Designing a minibinder for a Speriolin C-terminal domain-containing protein

The target is a Speriolin C-terminal domain-containing protein from Percomorphaceae, possibly a single domain of it.

Target sequence: MDLEQTVAVLLSKNEQLGQENHLLKSMLGLVKENVELRSKMQSSNTDTLEDITVCSTSVRQATIKGSDRVMGEVAYQLDRRIMSHIFQGHKRLYGFTLLNIPGKIKEVSTHPLTGKVDEGYQLHLIQRHADLMKKLNKVGYKTELHPSFTEFIVNHYGILKERPGESSDQAIDYNNPNFLMKLIMTKAPRELKRDLLVLLTCLCTMADGDRKALLLW

Starting binder: SEEDEDDIEIEKAMFRFMMWMLRRFIRSKNSENEEKFIQVFMEFLSSSGASVLERWLEILTSPEFRKEVGDNSEFIEKLISRIRKLLKRKQ

Predicted starting complex, target first:
């Protein structure tokens, strides 16, 4: 690698680390906000809780409950859709995460009794994963950032507890990309909007590719 | 400021989503819903600043995009016209 190539690699890595640092700071801010609110509630001081909740975080908590789980659902659905795409034909994806894909590719390519690796299958899955990431990178997905962001969003907001009725107004809205985009822009914290939009656009892109509904139950 | 940087990054993410929307609509060849699509698209652009609108016009008039849209040129000209009207109101 010559000097010009080395400089280009270092500049790209610096930009990536900067973006990751910015997102981590935003996520940390939201965690601190949530911990502070819970601590005030745990102290059982209703008047003190009211003082804390008058700050901007209290308004967010009240409105977020009504729509929070949909934001977690978008992240979760993308996560599972990526797994289903890479590991087609595997029924049990429990424990598979966006962070352990390379390890799981080796695991599913290894015979459970003999320990022999099916190298042809392994290379096939590695290529499928790389091709998918190349596609999603075009719409802003960052392989060093969005896996951790997805885990944060699902953990922070939760997912939908019940499947909406297939023909209900709620199911129609949740399968409408324009509705979900408006929801993110109006309800999500400013610090999370960029990356939630990236996840939504990725989910939309994958739903186009597999020709299935945006949310799968 | 940090808020200005966040706004720029949010606008970039929104731009990518809207580009996906436009390309999907073009691929669908759903000519009967062209006006409805334009209405939705312009609703999203209504809060955009002049620089964002100019970027859309630059892309929609580019040779590369014109090659991509092919037979949809009348639809794209309608969209360009609506964006030009919006841009004029912001100037």
């Amino acid at each position: 690698m010559d000097l010009e190539q080395t400089v280009a690699v270092l500049l790209s890595k610096n930009e990536q680390l900067g973006q990751e640092n910015h997102l981590l700071k935003s996520m940390l801010g939201l965690v601190k906000e949530n911990v502070e609110l819970r601590s005030k509630m745990q102290s059982s001081n209703t008047d003190t809780l009211e003082d804390i909740t008058v700050c901007s975080t209290s308004v967010r908590q009240a409105t977020i409950k009504g729509s929070d789980r949909v934001m977690g659902e978008v992240a979760y659905q993308l996560d599972r859709r990526i797994m289903s795409h890479i590991f087609q034909g595997h029924k049990r994806l429990y424990g598979f995460t966006l962070l352990n894909i390379p390890g799981k590719i080796k695991e599913v390519s290894t015979h459970p009794l003999t320990g022999k690796v099916d190298e042809g299958y392994q290379l096939h899955l590695i290529q499928r994963h790389a091709d998918l990431m190349k596609k999603l990178n075009k719409v802003g997905y960052k392989t060093e950032l969005h896996p951790s962001f997805t885990e944060f969003i699902v953990n922070h907001y939760g997912i939908l507890k019940e499947r909406p009725g297939e023909s209900s107004d709620q199911a129609i809205d949740y399968n409408n990309p324009n509705f979900l985009m408006k929801l993110i822009m109006t309800k999500a914290p400013r610090e999370l909007k960029r990356d939630l939009l990236v996840l939504l656009t990725c989910l939309c892109t994958m739903a186009d590719g597999d020709r299935k509904a945006l949310l799968l139950w | 400021s940090e808020e200005d940087e966040d706004d720029i990054e949010i606008e970039k993410a929104m731009f990518r989503f809207m580009m996906w929307m436009l390309r999907r609509f073009i691929r669908s060849k759903n000519s009967e819903n062209e006006e409805k699509f334009i209405q939705v698209f312009m609703e999203f652009l209504s809060s955009s600043g002049a620089s964002v609108l100019e970027r859309w016009l630059e892309i929609l008039t580019s040779p590369e995009f014109r090659k991509e849209v092919g037979d949809n040129s009348e639809f794209i000209e309608k969209l360009i016209s609506r964006i030009r009207k919006l841009l004029k109101r912001k100037q």

All structures and binding outcomes here are computational predictions, and none has been measured.

What happens when the binder changes from S to Q at position 28, in helix 1, and from V to E at position 40, in helix 2? The modelled interface improves, and this candidate becomes the running best. Position 28 makes no lasting contact with either side chain. V40 only grazes the target's N178, whereas E40 hydrogen-bonds to it, and binder M21 now meets N178 too. These contacts may help, but neither replacement is tested alone.

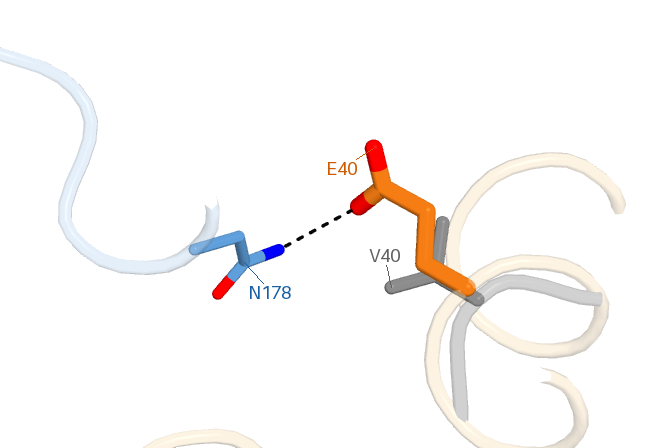
V to E at position 40 is shown with target N178, with the old side chain gray, the new one orange and target residues blue. In every panel, a dashed line is a polar contact in that particular model; only those that persist from model to model count as bonds in the text.

How does S to F at position 47, in a binder loop, fare? The modelled interface is essentially unchanged, and S47 stays. Neither residue holds on to the target, so the added ring seems to have nothing to grip.

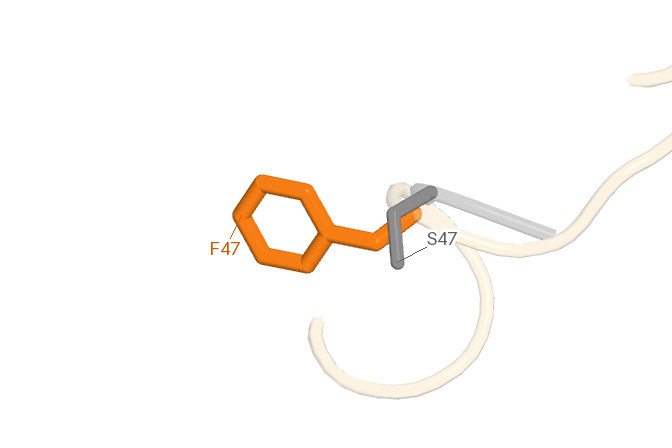
S to F at position 47 is shown, with no target residue near enough to draw.

What about D to E at position 6, in helix 1, with R to Q at position 66, in helix 4? The candidate ties with the running best in silico and is set aside. E6 keeps the hydrogen bond from D6 to the target's H22 and adds a salt bridge to R190, without evident benefit. Position 66 stays out of the interface.

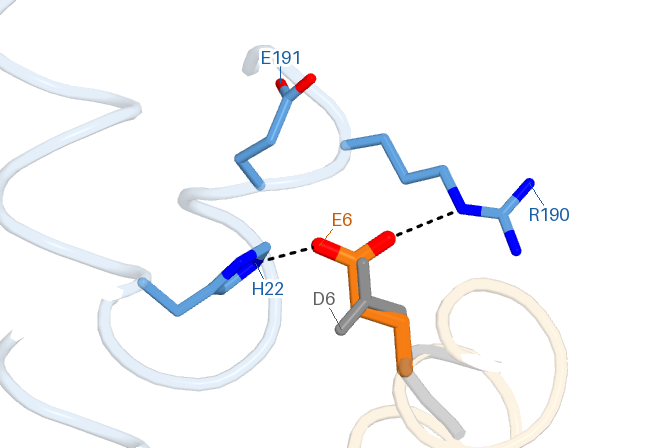
D to E at position 6 is shown with target H22, R190 and E191.

What follows from E to L at position 9 and I to Q at position 10, both in helix 1? The modelled interface deteriorates sharply, and both are dropped. L9 still lies against the target's R194, reaches Q19 and removes a like-charge pairing with E15. Q10 keeps the contacts of I10 with target M185 and K193 but loses R194. A polar amide may suit this pocket of methionine and long aliphatic stems poorly, though either replacement could contribute.

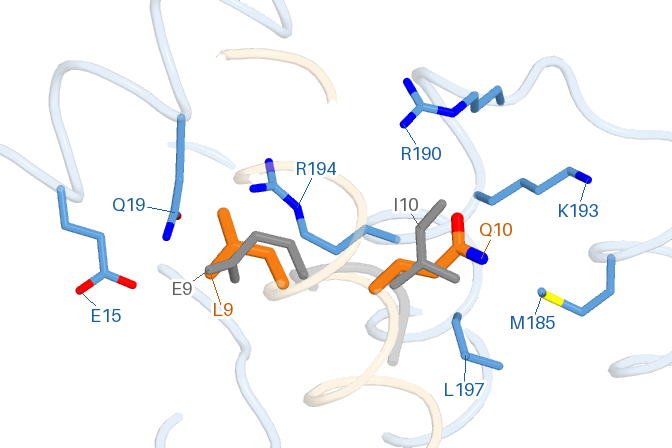
E to L at position 9 and I to Q at position 10 are shown with target residues including E15, Q19, M185, K193 and R194.

How does the binder respond to W to G at position 20, in helix 1? It underperforms the running best in silico, so W20 remains. The tryptophan rests against the target's P177, C204 and D208 and hydrogen-bonds to D208. Glycine gives all of this up and may also loosen the helix.

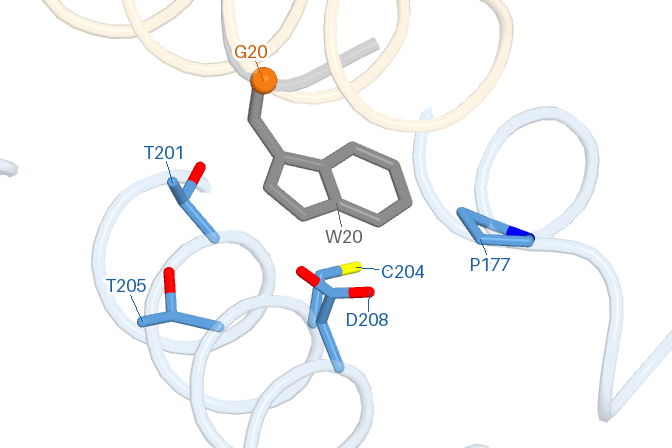
W to G at position 20 is shown with target residues including P177, C204 and D208.

What does I to A at position 10 do by itself? The modelled interface deteriorates, and I10 is retained. Alanine touches the target's M185 and K193 but, like glutamine, misses R194. Farther along the helix, binder W20 loses its contact with P177 and its hydrogen bond to D208. A larger hydrophobic side chain probably helps seat the helix.

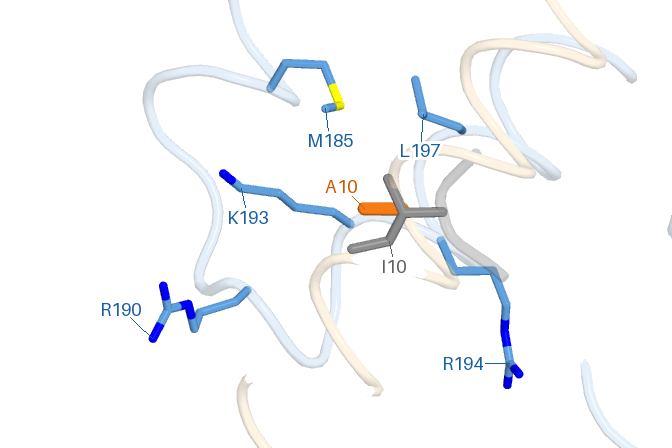
I to A at position 10 is shown with target residues including M185, K193 and R194.

And E to W at position 9? This candidate underperforms in silico and is discarded. E9 lies against the target's R194, close to the similarly charged E15. W9 removes that charge and spreads across E15, Q19 and R194. Covering such polar groups with a hydrophobic side chain may cost more than it gains, which could apply to L9 too.

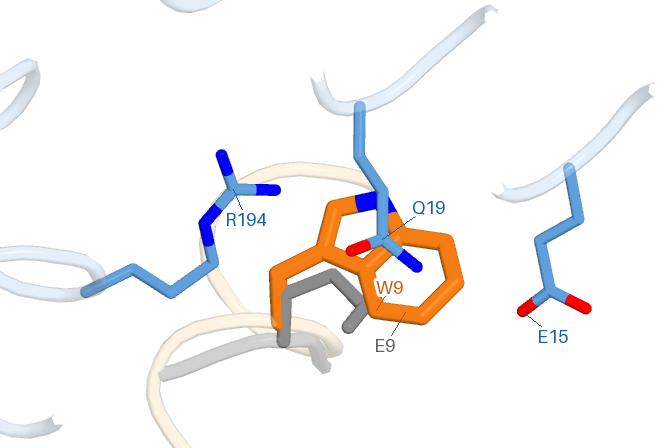
E to W at position 9 is shown with target E15, Q19 and R194.

Does E to D at position 40 make a difference? The modelled interface holds level, and E40 stays. The shorter aspartate only brushes the target's N178, giving up the hydrogen bond. That bond therefore seems dispensable and is a doubtful explanation for the first candidate's gain.

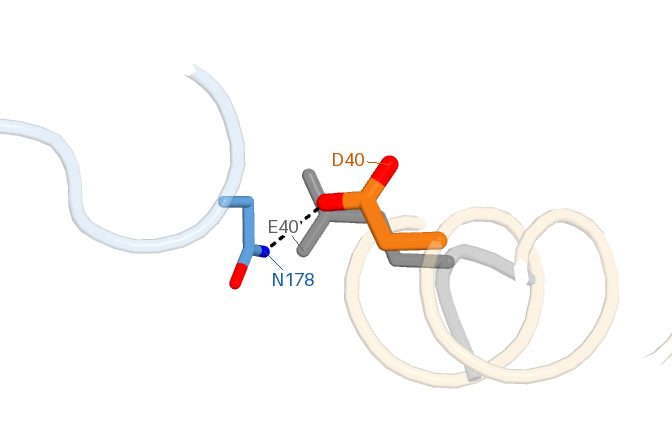
E to D at position 40 is shown with target N178.

What comes of E to D at position 9 together with R to D at position 16, also in helix 1? The result in silico is about the same, so neither is carried forward. D9 stays against the target's R194 and forms a salt bridge with it. R16 leans on target V139, while D16 only skims V139, G140 and T201. A gain and a loss might cancel, or both changes might matter little.

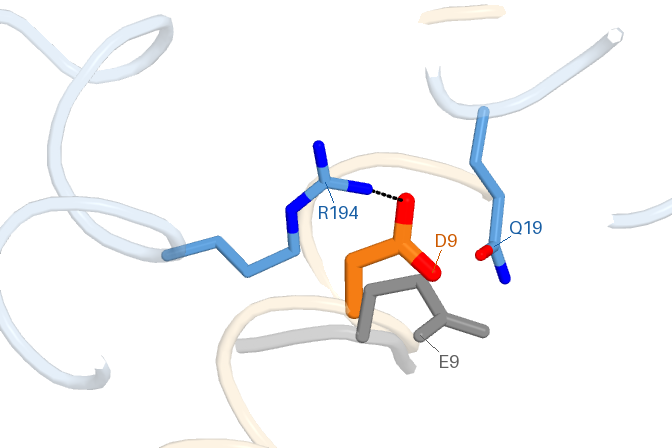
E to D at position 9 is shown with target Q19 and R194.

How do W to Q at position 20 and R to N at position 27, both in helix 1, perform? They leave the modelled interface roughly where it was and are not kept. Q20 trades the ring's contacts with target P177 and C204 for one with T201, but preserves the hydrogen bond to D208. N27 gives up the salt bridge from R27 to D208. Compared with glycine, this suggests that position 20 can do without a ring if it still reaches D208.

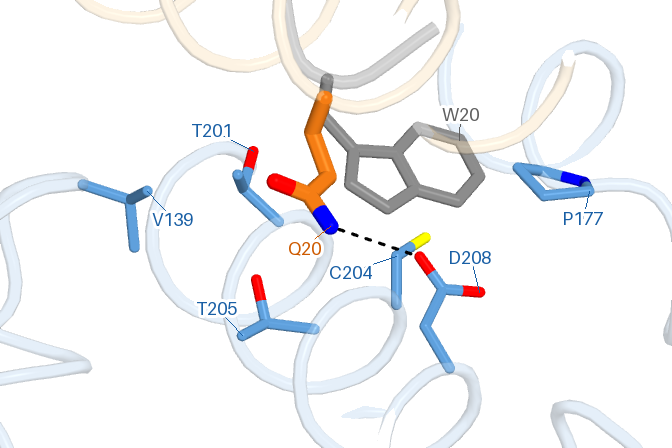
W to Q at position 20 is shown with target residues including P177, T201, C204 and D208.

What is the effect of R to I at position 24, in helix 1? The candidate underperforms by a wide margin in silico, and R24 stays. Arginine forms a salt bridge with the target's D208, whereas isoleucine sets a nonpolar group against that carboxylate. Binder W20 also loses its hydrogen bond there. Depriving D208 of these polar partners probably explains the drop.

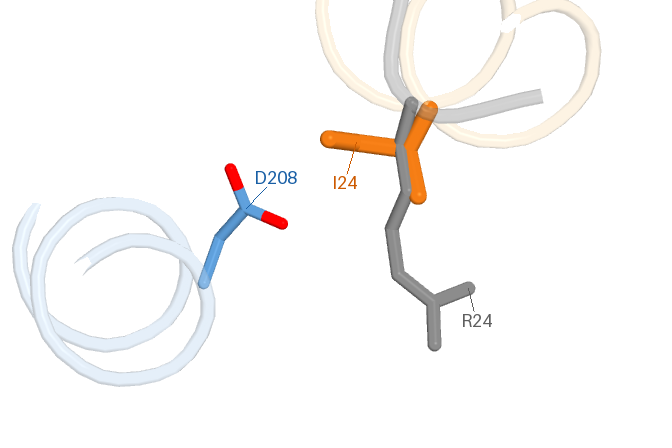
R to I at position 24 is shown with target D208.

What about F to H at position 17, in helix 1? The modelled interface deteriorates, so F17 is kept. Phenylalanine nestles among the target's P177, M181 and L200. Histidine still touches M181 and L200 and hydrogen-bonds to T201 and the P177 backbone, but binder W20 loses its bond to D208. The new bonds apparently do not repay placing a polar ring in a hydrophobic pocket.

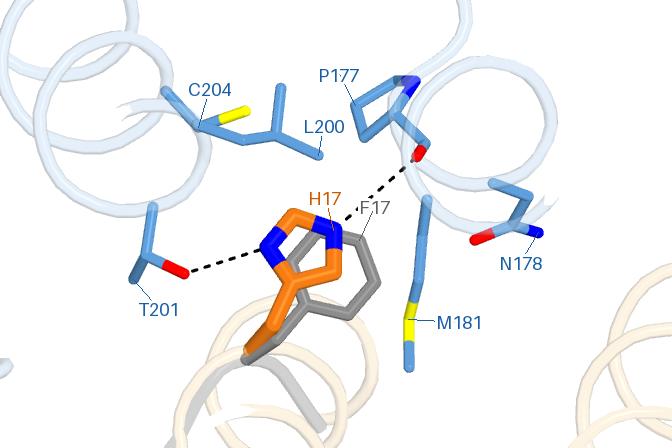
F to H at position 17 is shown with target residues including P177, M181, L200 and T201.

Where do M to A at position 21, in helix 1, and E to R at position 40 lead? The candidate matches the running best in silico and is not adopted. A21 no longer reaches the target's N178, and R40 rests against it without a hydrogen bond. The salt bridge from binder E43 to target K182 also disappears. This edge of the interface seems tolerant, even of a charge reversal.

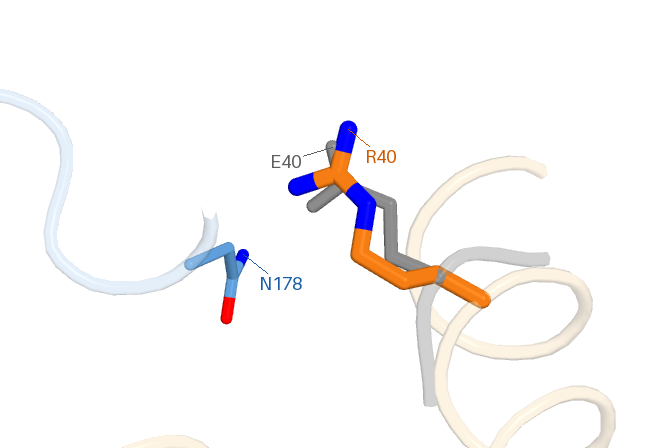
E to R at position 40 is shown with target N178.

How do E to T at position 3, in helix 1, and I to L at position 10 compare? The modelled interface shows no clear change, and the running best stands. T3 loses the backbone hydrogen bond between E3 and the target's R190. L10 preserves the contacts with M185, K193 and R194, which fits a preference for a sizeable hydrophobic residue here.

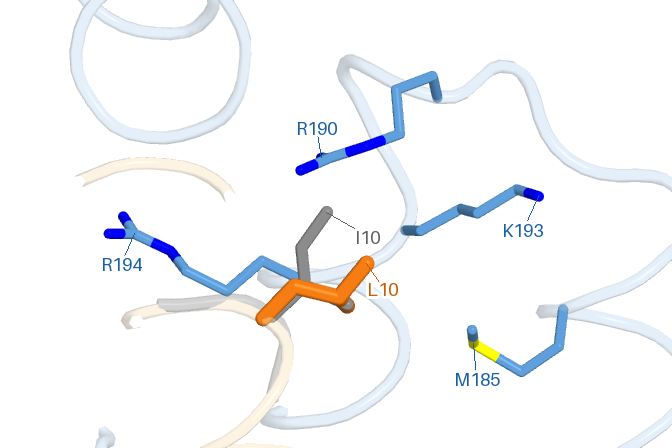
I to L at position 10 is shown with target M185, R190, K193 and R194, with the old binder laid onto the new pose.

What happens with F to N at position 44, in helix 2? The candidate outperforms the running best in silico and takes its place. F44 lies across the target's N178, M181 and K182. N44 keeps M181, lets go of K182 and hydrogen-bonds to N178, while binder E40 loses its own bond to that residue. Binder M14 also regains a contact with target M185. A small amide may suit this partly polar surface better than a bulky ring.

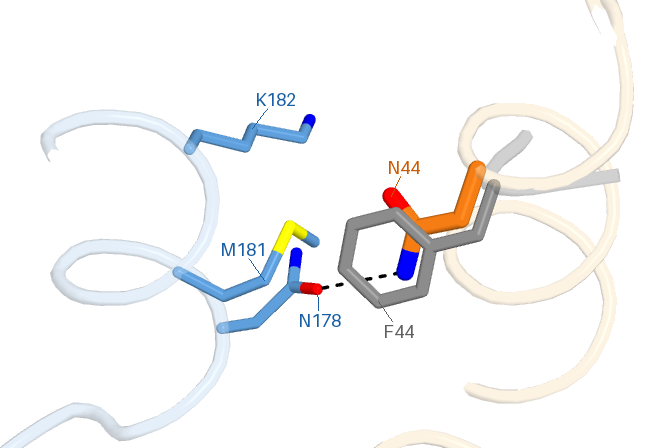
F to N at position 44 is shown with target N178, M181 and K182.

The best design overall thus carries S to Q at position 28, V to E at position 40 and F to N at position 44. It far outperforms the starting binder in silico, and its interface is predicted with confidence.

Final binder: SEEDEDDIEIEKAMFRFMMWMLRRFIRQKNSENEEKFIQEFMENLSSSGASVLERWLEILTSPEFRKEVGDNSEFIEKLISRIRKLLKRKQ

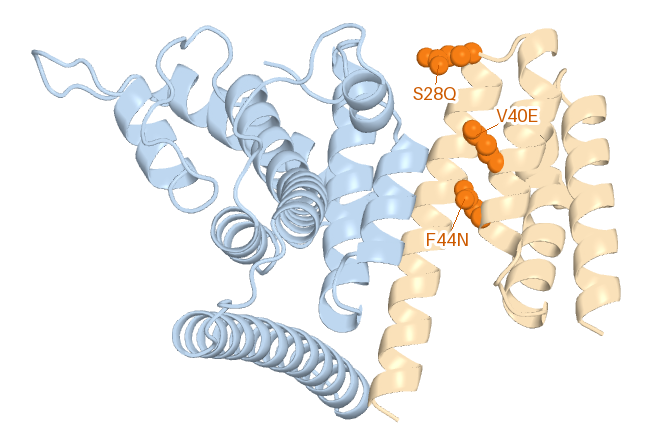
The final complex is shown with the target pale blue, the binder pale orange and side chains that differ from the start as orange spheres.

Against this target, the predictions favor a first helix with hydrophobic anchors and polar partners for D208. Binder position 10 does best with isoleucine or, apparently, leucine against target M185, K193 and R194, and position 17 with phenylalanine among P177, M181 and L200. Target D208 is well served by arginine at binder position 24 and a hydrogen-bond donor at 20, while the salt bridge from 27 looks less important. An acidic residue suits binder position 9 beside target R194, and asparagine at 44 suits N178. Binder positions 3, 6, 16, 21, 40, 47 and 66 appear more forgiving, though most changed only in pairs.

The predictions argue against bulky hydrophobic residues at binder position 9, small or polar ones at 10, a polar ring at 17, glycine at 20 and, especially, a nonpolar replacement for R24.